Researcher: The target is a CheY chemotaxis protein or CheY-like receiver domain from Chitinophaga.

Target sequence: MRSPKIQIILADDDQDDCLLIEDALTELPLDFQLMIVHDGDSLINRLHALHDSELPDVLYLDLNMPRKGGLECLHEIKASDKLKSLPVVICSTSMEEEIADTVYKQGACFYIKKPTDFTHLKEVLHLSINYIRNHAWERPLRENFVLTGDFNKSII

Starting minibinder sequence: LEEVRQLAEKARALIRIIIEDIREGKFGPQLGYNFALLEMMLWQLGELIKKYPNDPEVKRLEAEVAEAVAELEEEIEKAANQ

In silico complex, binder last:
Amino acid sequence: MRSPKIQIILADDDQDDCLLIEDALTELPLDFQLMIVHDGDSLINRLHALHDSELPDVLYLDLNMPRKGGLECLHEIKASDKLKSLPVVICSTSMEEEIADTVYKQGACFYIKKPTDFTHLKEVLHLSINYIRNHAWERPLRENFVLTGDFNKSII
Amino acid sequence: LEEVRQLAEKARALIRIIIEDIREGKFGPQLGYNFALLEMMLWQLGELIKKYPNDPEVKRLEAEVAEAVAELEEEIEKAANQ
């Protein structure tokens, strides 16, 4: 009956994007707790200060943040014995194949091209959270790595 | 109404794919991805059918999806008992 409350950190310096993502999460059929950080230094400091039992179930990490960007954060997270098992979903307003390949090789779980459509935003969040909740140790295949929210076209 | 029909058809098609993978023992990340996708589609379908209360076509489509889900649940249980 009651699903475990999923612990989410969102690292994104754009307050409008943060509000939109929180609104989308509220509409999903899941129970969650959201912590928002607005820069990479704050993110890394927070993650290191948490005990292992307090680490989030998933991190949504924007690529473009002040002082320490998302690529640098991903690298530091995956280089840390404490943090490397943390599922990380990269978020960006654009999708460049070379960057998607790089973050995939560095151990990110998904790459979300931030949809402009609120329904598509809910879809990518729903899919990524449920996959990670049930399969956190095993990343998706590269062909399923990039999420854009246009899933209705991809099933025959 | 067409949107309900399309989503129901896609959910049933995905269920058939998942069942085939289970029967063939294909338990990798693709199966996990397809389960997450199905869960999303079923949630969307549940929300969408609320727009058509008491529509006989929508009730028929819902029943067909429910039957496919029941078949999937049987296949999951069967695999878990091997």

Modeller: Every structure and binding outcome here is a computational prediction, not a measurement.

Researcher: Is binding impaired by changing the binder with A36S and E39T?

Modeller: No, it's predicted to be preserved, and the starting design remains the baseline. In the binder's second helix, Ser36 keeps alanine's contacts with target Asn130 and Tyr131, adding hydrogen bonds to Asn130 and the Tyr131 backbone. Thr39 still meets target His126 but loses the glutamate's contact with Asn130. Gain and loss may cancel.

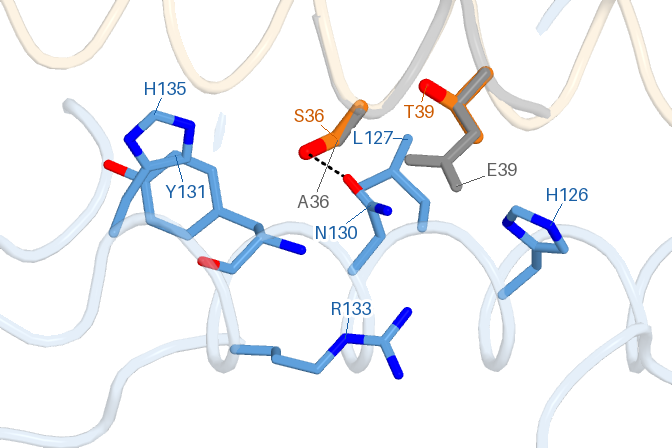
A36S and E39T near target His126, Asn130 and Tyr131, with old side chains gray, new ones orange and target residues blue. In every panel, a dashed line is a polar contact in that particular model; some don't hold up in repeat predictions, and the text doesn't count them.

Researcher: Say whether M40Y raises binding.

Modeller: It doesn't; it lowers predicted binding. Met40, on the second helix, lies against target Glu123, His126 and Phe151. Tyrosine loses Phe151, while binder Trp43 parts from target Lys122 and His126, and binder Gln44 loses its hydrogen bond to Glu123. The rigid ring is probably too bulky here and displaces its neighbours.

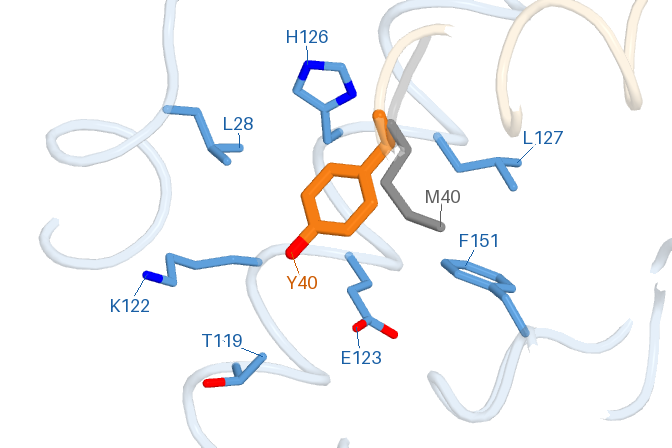
M40Y with target Glu123, His126, Leu127 and Phe151.

Researcher: Is binding to the target preserved in the Q30Y variant?

Modeller: No, it's predicted to be greatly reduced. Gln30, near the start of the second helix, hydrogen bonds to target Asn144. Tyrosine gives that up and rests against target Leu141, which suggests that a nonpolar contact is a poor substitute for the pairing of amides.

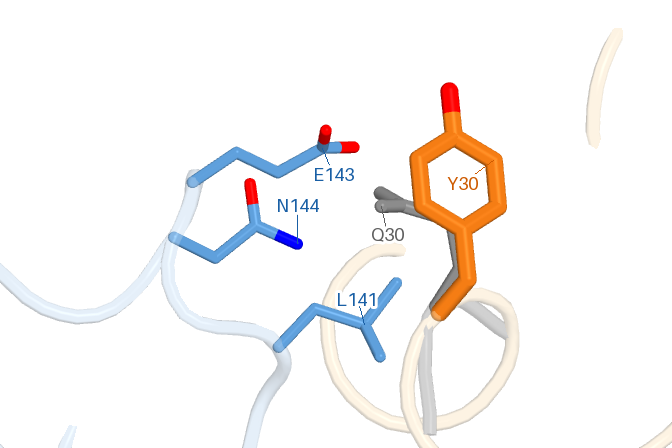
Q30Y with target Leu141, Glu143 and Asn144.

Researcher: Does the variant with M40A and W43F show enhanced affinity over the baseline?

Modeller: Yes, predicted affinity is enhanced, and both changes enter the baseline. Ala40 keeps target His126 and Phe151 but lets go of Glu123. A helical turn away, Phe43 keeps target Leu28, Pro29 and His126 but not Lys122.

Elsewhere, binder Lys10 gains a hydrogen bond to the backbone of target Ser154, and the binder's Ala36 backbone gains one to target Asn130. Binder Leu37 and Met41 leave target Ile155, and Met41 picks up Phe151. Smaller side chains may let the helices settle better, though neither change can be credited alone.

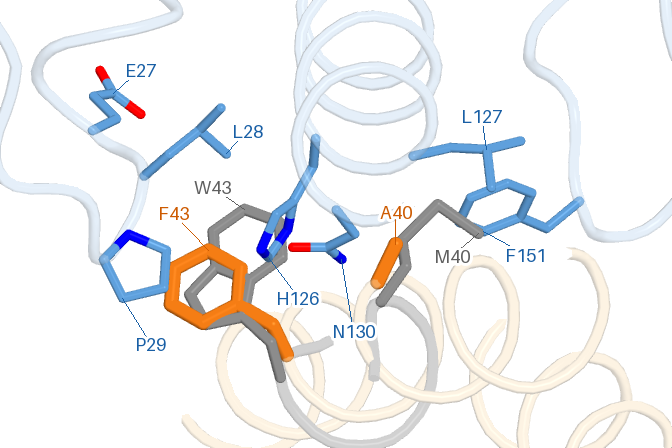
M40A and W43F with target Leu28, Pro29, His126 and Phe151.

Researcher: Is binding impaired by Q44S?

Modeller: Not at all; it's predicted to be enhanced, so Q44S joins the baseline. Gln44, on the second helix, both leans on and hydrogen bonds to target Glu123. Serine keeps the bond and sits against target Phe151 instead. Binder Leu14 now reaches target Ile156, and binder Ala40 reaches target Leu127. A shorter polar side chain seems to allow a closer fit.

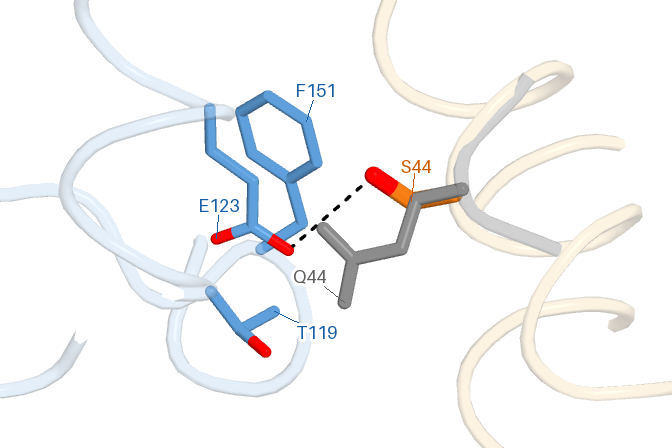
Q44S with target Thr119, Glu123 and Phe151.

Researcher: Say whether Q6F with E39Y raises binding.

Modeller: It doesn't; computed binding falls. On the first helix, Phe6 rests on target Asn152, which glutamine only grazes. On the second, Tyr39 gives up the glutamate's salt bridge to target Arg133 and only brushes His126 and Asn130. Hydrogen bonds also vanish from the binder's Glu3 and Leu7 backbones to Asn152, and from binder Lys10 to target Ser154. Either the lost charge pair or the loosened first helix could be responsible.

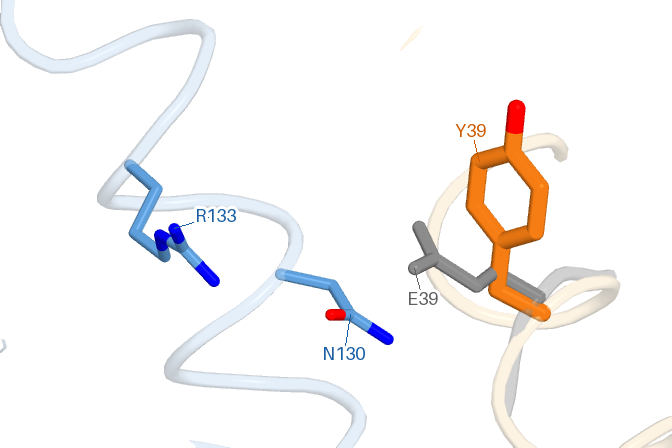
E39Y with target Asn130 and Arg133.

Researcher: Is binding preserved in the A13E variant?

Modeller: Yes, essentially preserved in the prediction, so the baseline stands. Ala13, on the first helix, scarcely reaches target Ile156, whereas glutamate lies against it. A charged side chain presumably gains little from meeting a hydrophobic one.

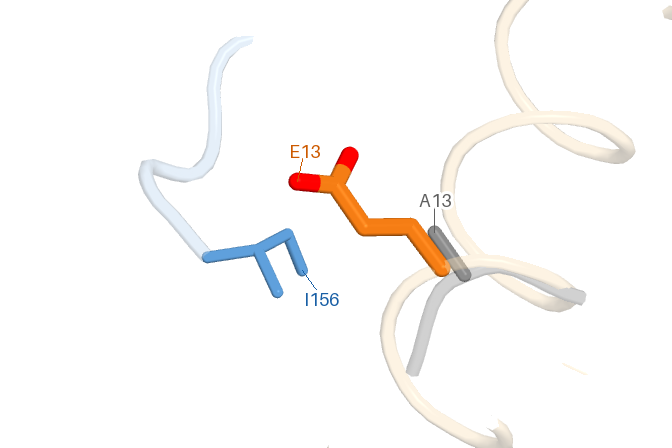
A13E with target Ile156.

Researcher: Does the G32A variant show enhanced affinity over the baseline?

Modeller: No, modelled affinity is comparable, and the change is not kept. Gly32, on the second helix, makes only glancing contact with target Tyr131 and His135. Alanine's methyl group meets both, and alanine generally suits helices, but no clear benefit follows.

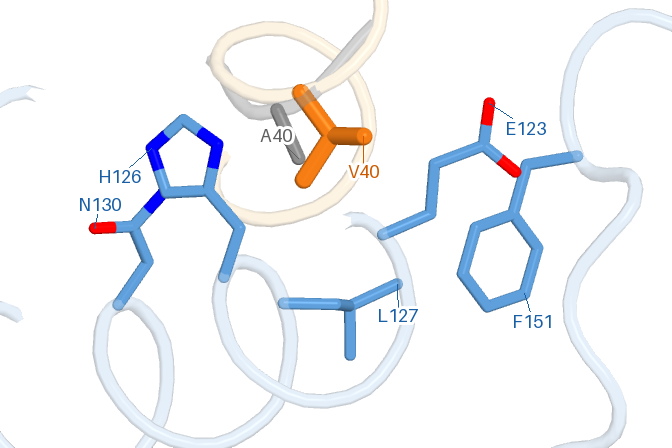
A40V with target Glu123, His126, Leu127 and Phe151.

Researcher: Before considering G32A further, take the variant that precedes it. Do K10R and A40V together enhance affinity over the same baseline?

Modeller: No, modelled affinity is diminished. On the first helix, Arg10 keeps target Asn152 but loses lysine's contact with Ile156 and its bond to the Ser154 backbone. Val40 trades target Phe151 for Glu123. Binder Leu7 also leaves Phe151, and the binder's backbone bonds to Asn152 disappear. Branched valine may crowd its site, but arginine could equally be responsible.

Researcher: Returning to G32A, is binding impaired by it?

Modeller: No, it's expected to be preserved. There seems to be room for the methyl group, but no need for it.

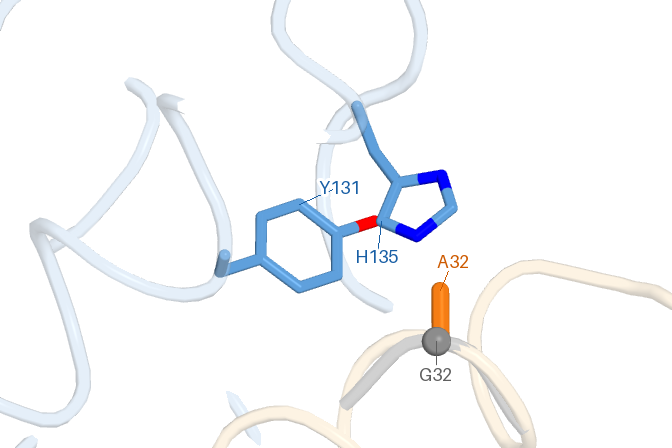
G32A with target Tyr131 and His135.

Researcher: Say whether G32A together with D55N raises binding.

Modeller: It doesn't; predicted binding is flat, and neither change is kept. Ala32 again meets target Tyr131 and His135. Position 55 lies in a binder loop and has no lasting contact with the target as either aspartate or asparagine.

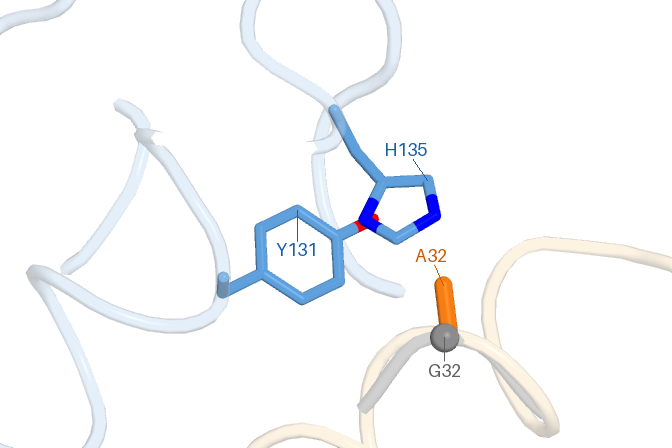
G32A, from the paired variant, with target Tyr131 and His135.

Researcher: Is binding preserved in the variant with P29A and G32D?

Modeller: Yes, it's predicted to be essentially preserved, leaving the baseline as it is. At the start of the second helix, Ala29 keeps target Leu141 but loses proline's contact with Glu138. Asp32 lies against target Tyr131 and His135 and hydrogen bonds to the histidine, yet brings its negative charge near Glu138. Repulsion may offset the new bond.

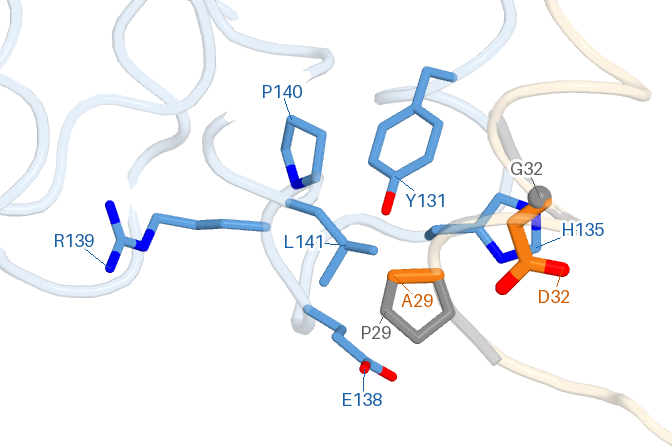
P29A and G32D with target Tyr131, His135, Glu138 and Leu141.

Researcher: Does the variant with L7A and A36Q show enhanced affinity?

Modeller: No, computed affinity is sharply diminished. Ala7 loses leucine's contact with target Phe151 and its backbone bond to Asn152. Along that helix, binder Glu3 and Lys10 lose their hydrogen bonds, and Leu14 shifts from target Ile156 to Ile155. Gln36 stays against target Asn130 and Tyr131 but exchanges the backbone bond to Asn130 for a bond to Asn134. New contacts, such as binder Tyr33 with target Leu147, don't compensate. The first helix appears to lose its anchoring, though either change may contribute.

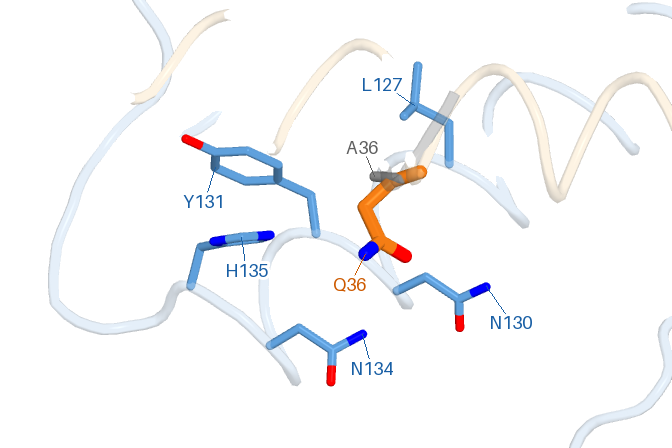
A36Q with target Asn130, Tyr131 and Asn134.

Researcher: Is binding impaired by I49A?

Modeller: No, modelled binding is preserved, and the baseline keeps Ile49. Neither side chain at this second-helix position engages the target consistently, which probably explains the indifference.

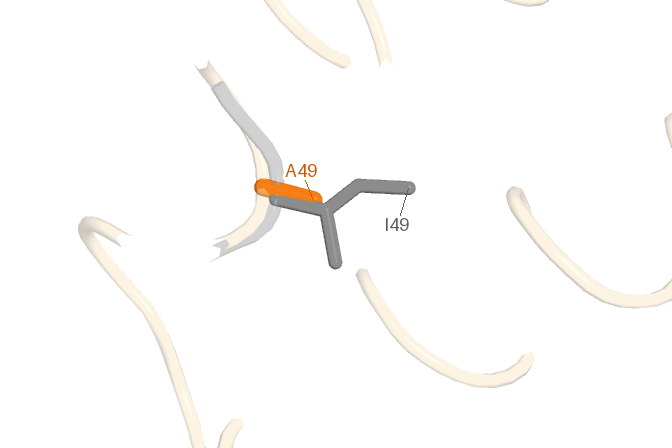
I49A, with no target residue near enough to be drawn.

Researcher: Say whether Q30Y with Y33Q raises binding.

Modeller: It doesn't; it lowers predicted binding greatly. The variant can't be placed reliably on the target, so its contacts are unknown. In the baseline, binder Gln30 bonds to target Asn144, and binder Tyr33 nestles among target Phe110, Leu127, Tyr131 and Asn144. Removing that ring is plausibly costly, but Q30Y is already very damaging alone.

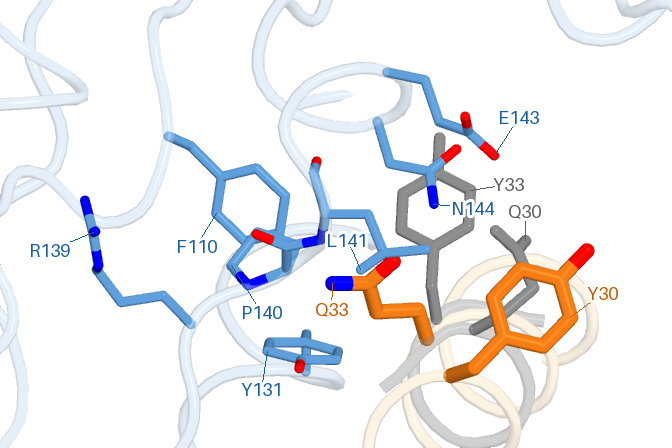
Q30Y and Y33Q laid onto the earlier design's pose, with target Phe110, Tyr131, Leu141 and Asn144.

Researcher: Is binding preserved in the S44N variant?

Modeller: No, it's predicted to be reduced. Like serine, Asn44 bonds to target Glu123 and touches Phe151, so its own contacts don't explain the drop. However, binder Ala40 loses target Leu127, and the binder's Glu3 backbone loses its bond to target Asn152. As with glutamine, the larger amide may hold the helix farther out.

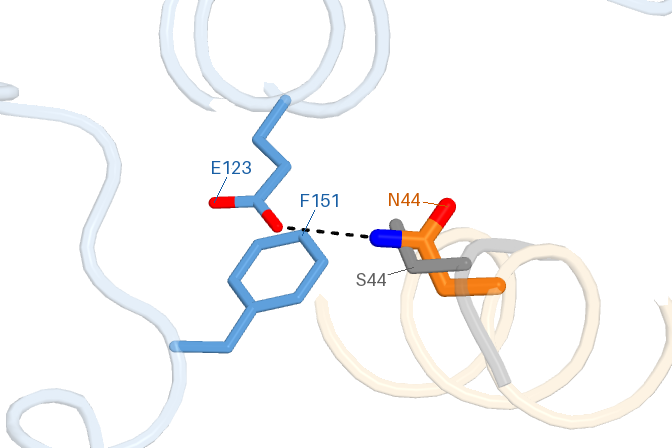
S44N with target Glu123 and Phe151.

Researcher: Does the variant with Y33M and F43K show enhanced affinity over the baseline?

Modeller: No, expected affinity is greatly diminished, and no trustworthy bound arrangement emerges. The second helix loses the Tyr33 ring facing target Phe110, Leu127 and Tyr131, and the Phe43 ring facing target Leu28, Pro29 and His126. Flexible methionine and charged lysine probably suit these largely nonpolar patches poorly, though their effects can't be separated.

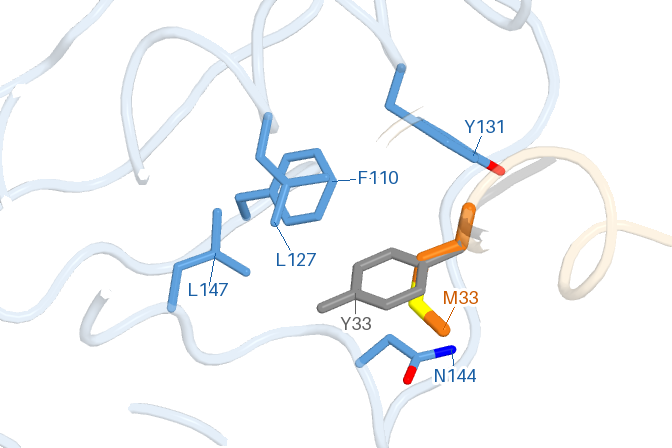
Y33M laid onto the earlier design's pose, with target Phe110, Leu127, Tyr131 and Asn144.

Researcher: Is binding impaired by A36T?

Modeller: Yes, severely impaired in the prediction. Thr36 keeps target Asn130 and Tyr131 and adds Leu127, but loses alanine's backbone bond to Asn130. Binder Glu39 also leaves Asn130, and binder Leu7 leaves target Phe151. Since serine is tolerated in an earlier paired variant, the likely trouble is threonine's branching close to the backbone.

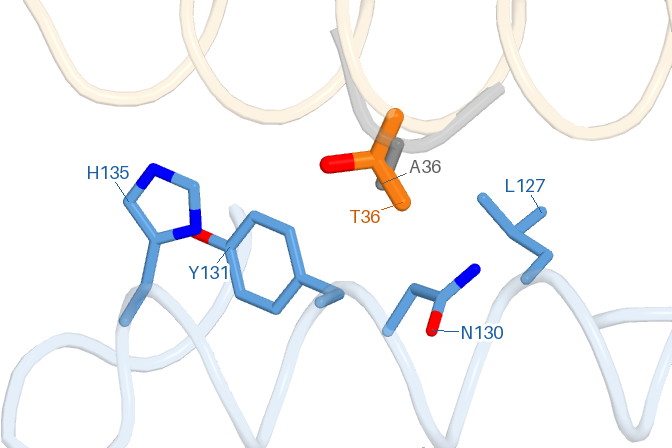
A36T with target Leu127, Asn130 and Tyr131.

Researcher: Say whether L7V with M41Y raises binding.

Modeller: It doesn't; computed binding falls steeply. Val7 loses leucine's hold on target Phe151 and Asn152, and binder Glu3 and Lys10 lose their hydrogen bonds. On the second helix, Tyr41 keeps methionine's contact with Phe151 and adds target Ile155. Other gains, including a bond from binder Glu39 to target Asn130, don't make up the difference. Valine may be too short, or tyrosine may push the target's tail away from the first helix.

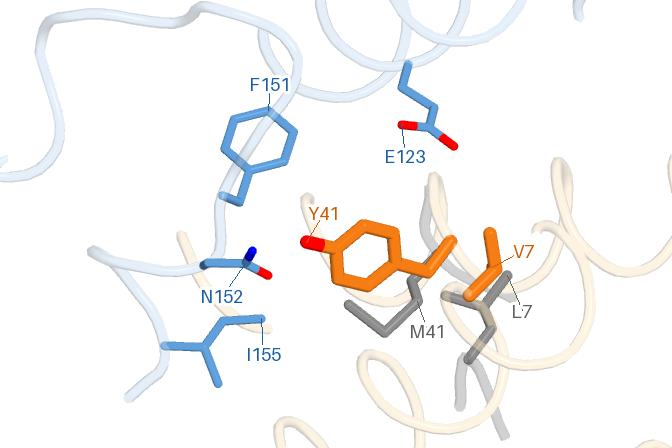
L7V and M41Y with target Phe151, Asn152 and Ile155.

Researcher: Which design comes out best overall?

Modeller: The one carrying M40A, W43F and Q44S. It is predicted to bind far better than the start, with a confidently modelled interface.

Final sequence: LEEVRQLAEKARALIRIIIEDIREGKFGPQLGYNFALLEAMLFSLGELIKKYPNDPEVKRLEAEVAEAVAELEEEIEKAANQ

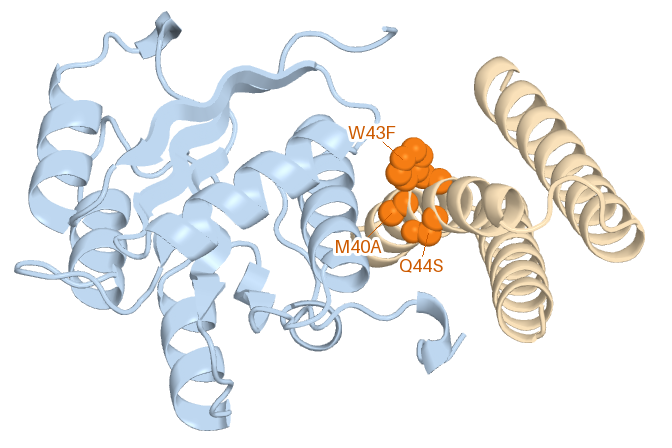
The final complex, with the target pale blue, the binder pale orange and side chains that differ from the start as orange spheres.

Researcher: What does this target want from a binder?

Modeller: The predictions favor a second helix with small side chains where it approaches the target closely: Ala36 against target Asn130 and Tyr131, Ala40 against target His126, Leu127 and Phe151, and Ser44 bonding to target Glu123. Binder Tyr33 and Phe43 supply aromatic rings for the flanking patches, while Leu37 and Met41 add hydrophobic contact with Phe151. The favored polar pairs are binder Gln30 with target Asn144 and binder Glu39 with target Arg133. On the first helix, Glu3, Leu7, Lys10, Leu14 and Ile17 hold the target's tail from Phe151 to Ile156.

They disfavor tyrosine at binder position 30 or 40, threonine at 36 and larger amides at 44. Shortening Leu7 or removing the rings at 33 and 43 also looks risky, though that evidence comes from combined changes. Positions 13, 29, 32, 49 and 55 tolerate the changes tried without gain. Overall, predicted binding benefits more from a close fit that keeps both helices engaged than from added bulk.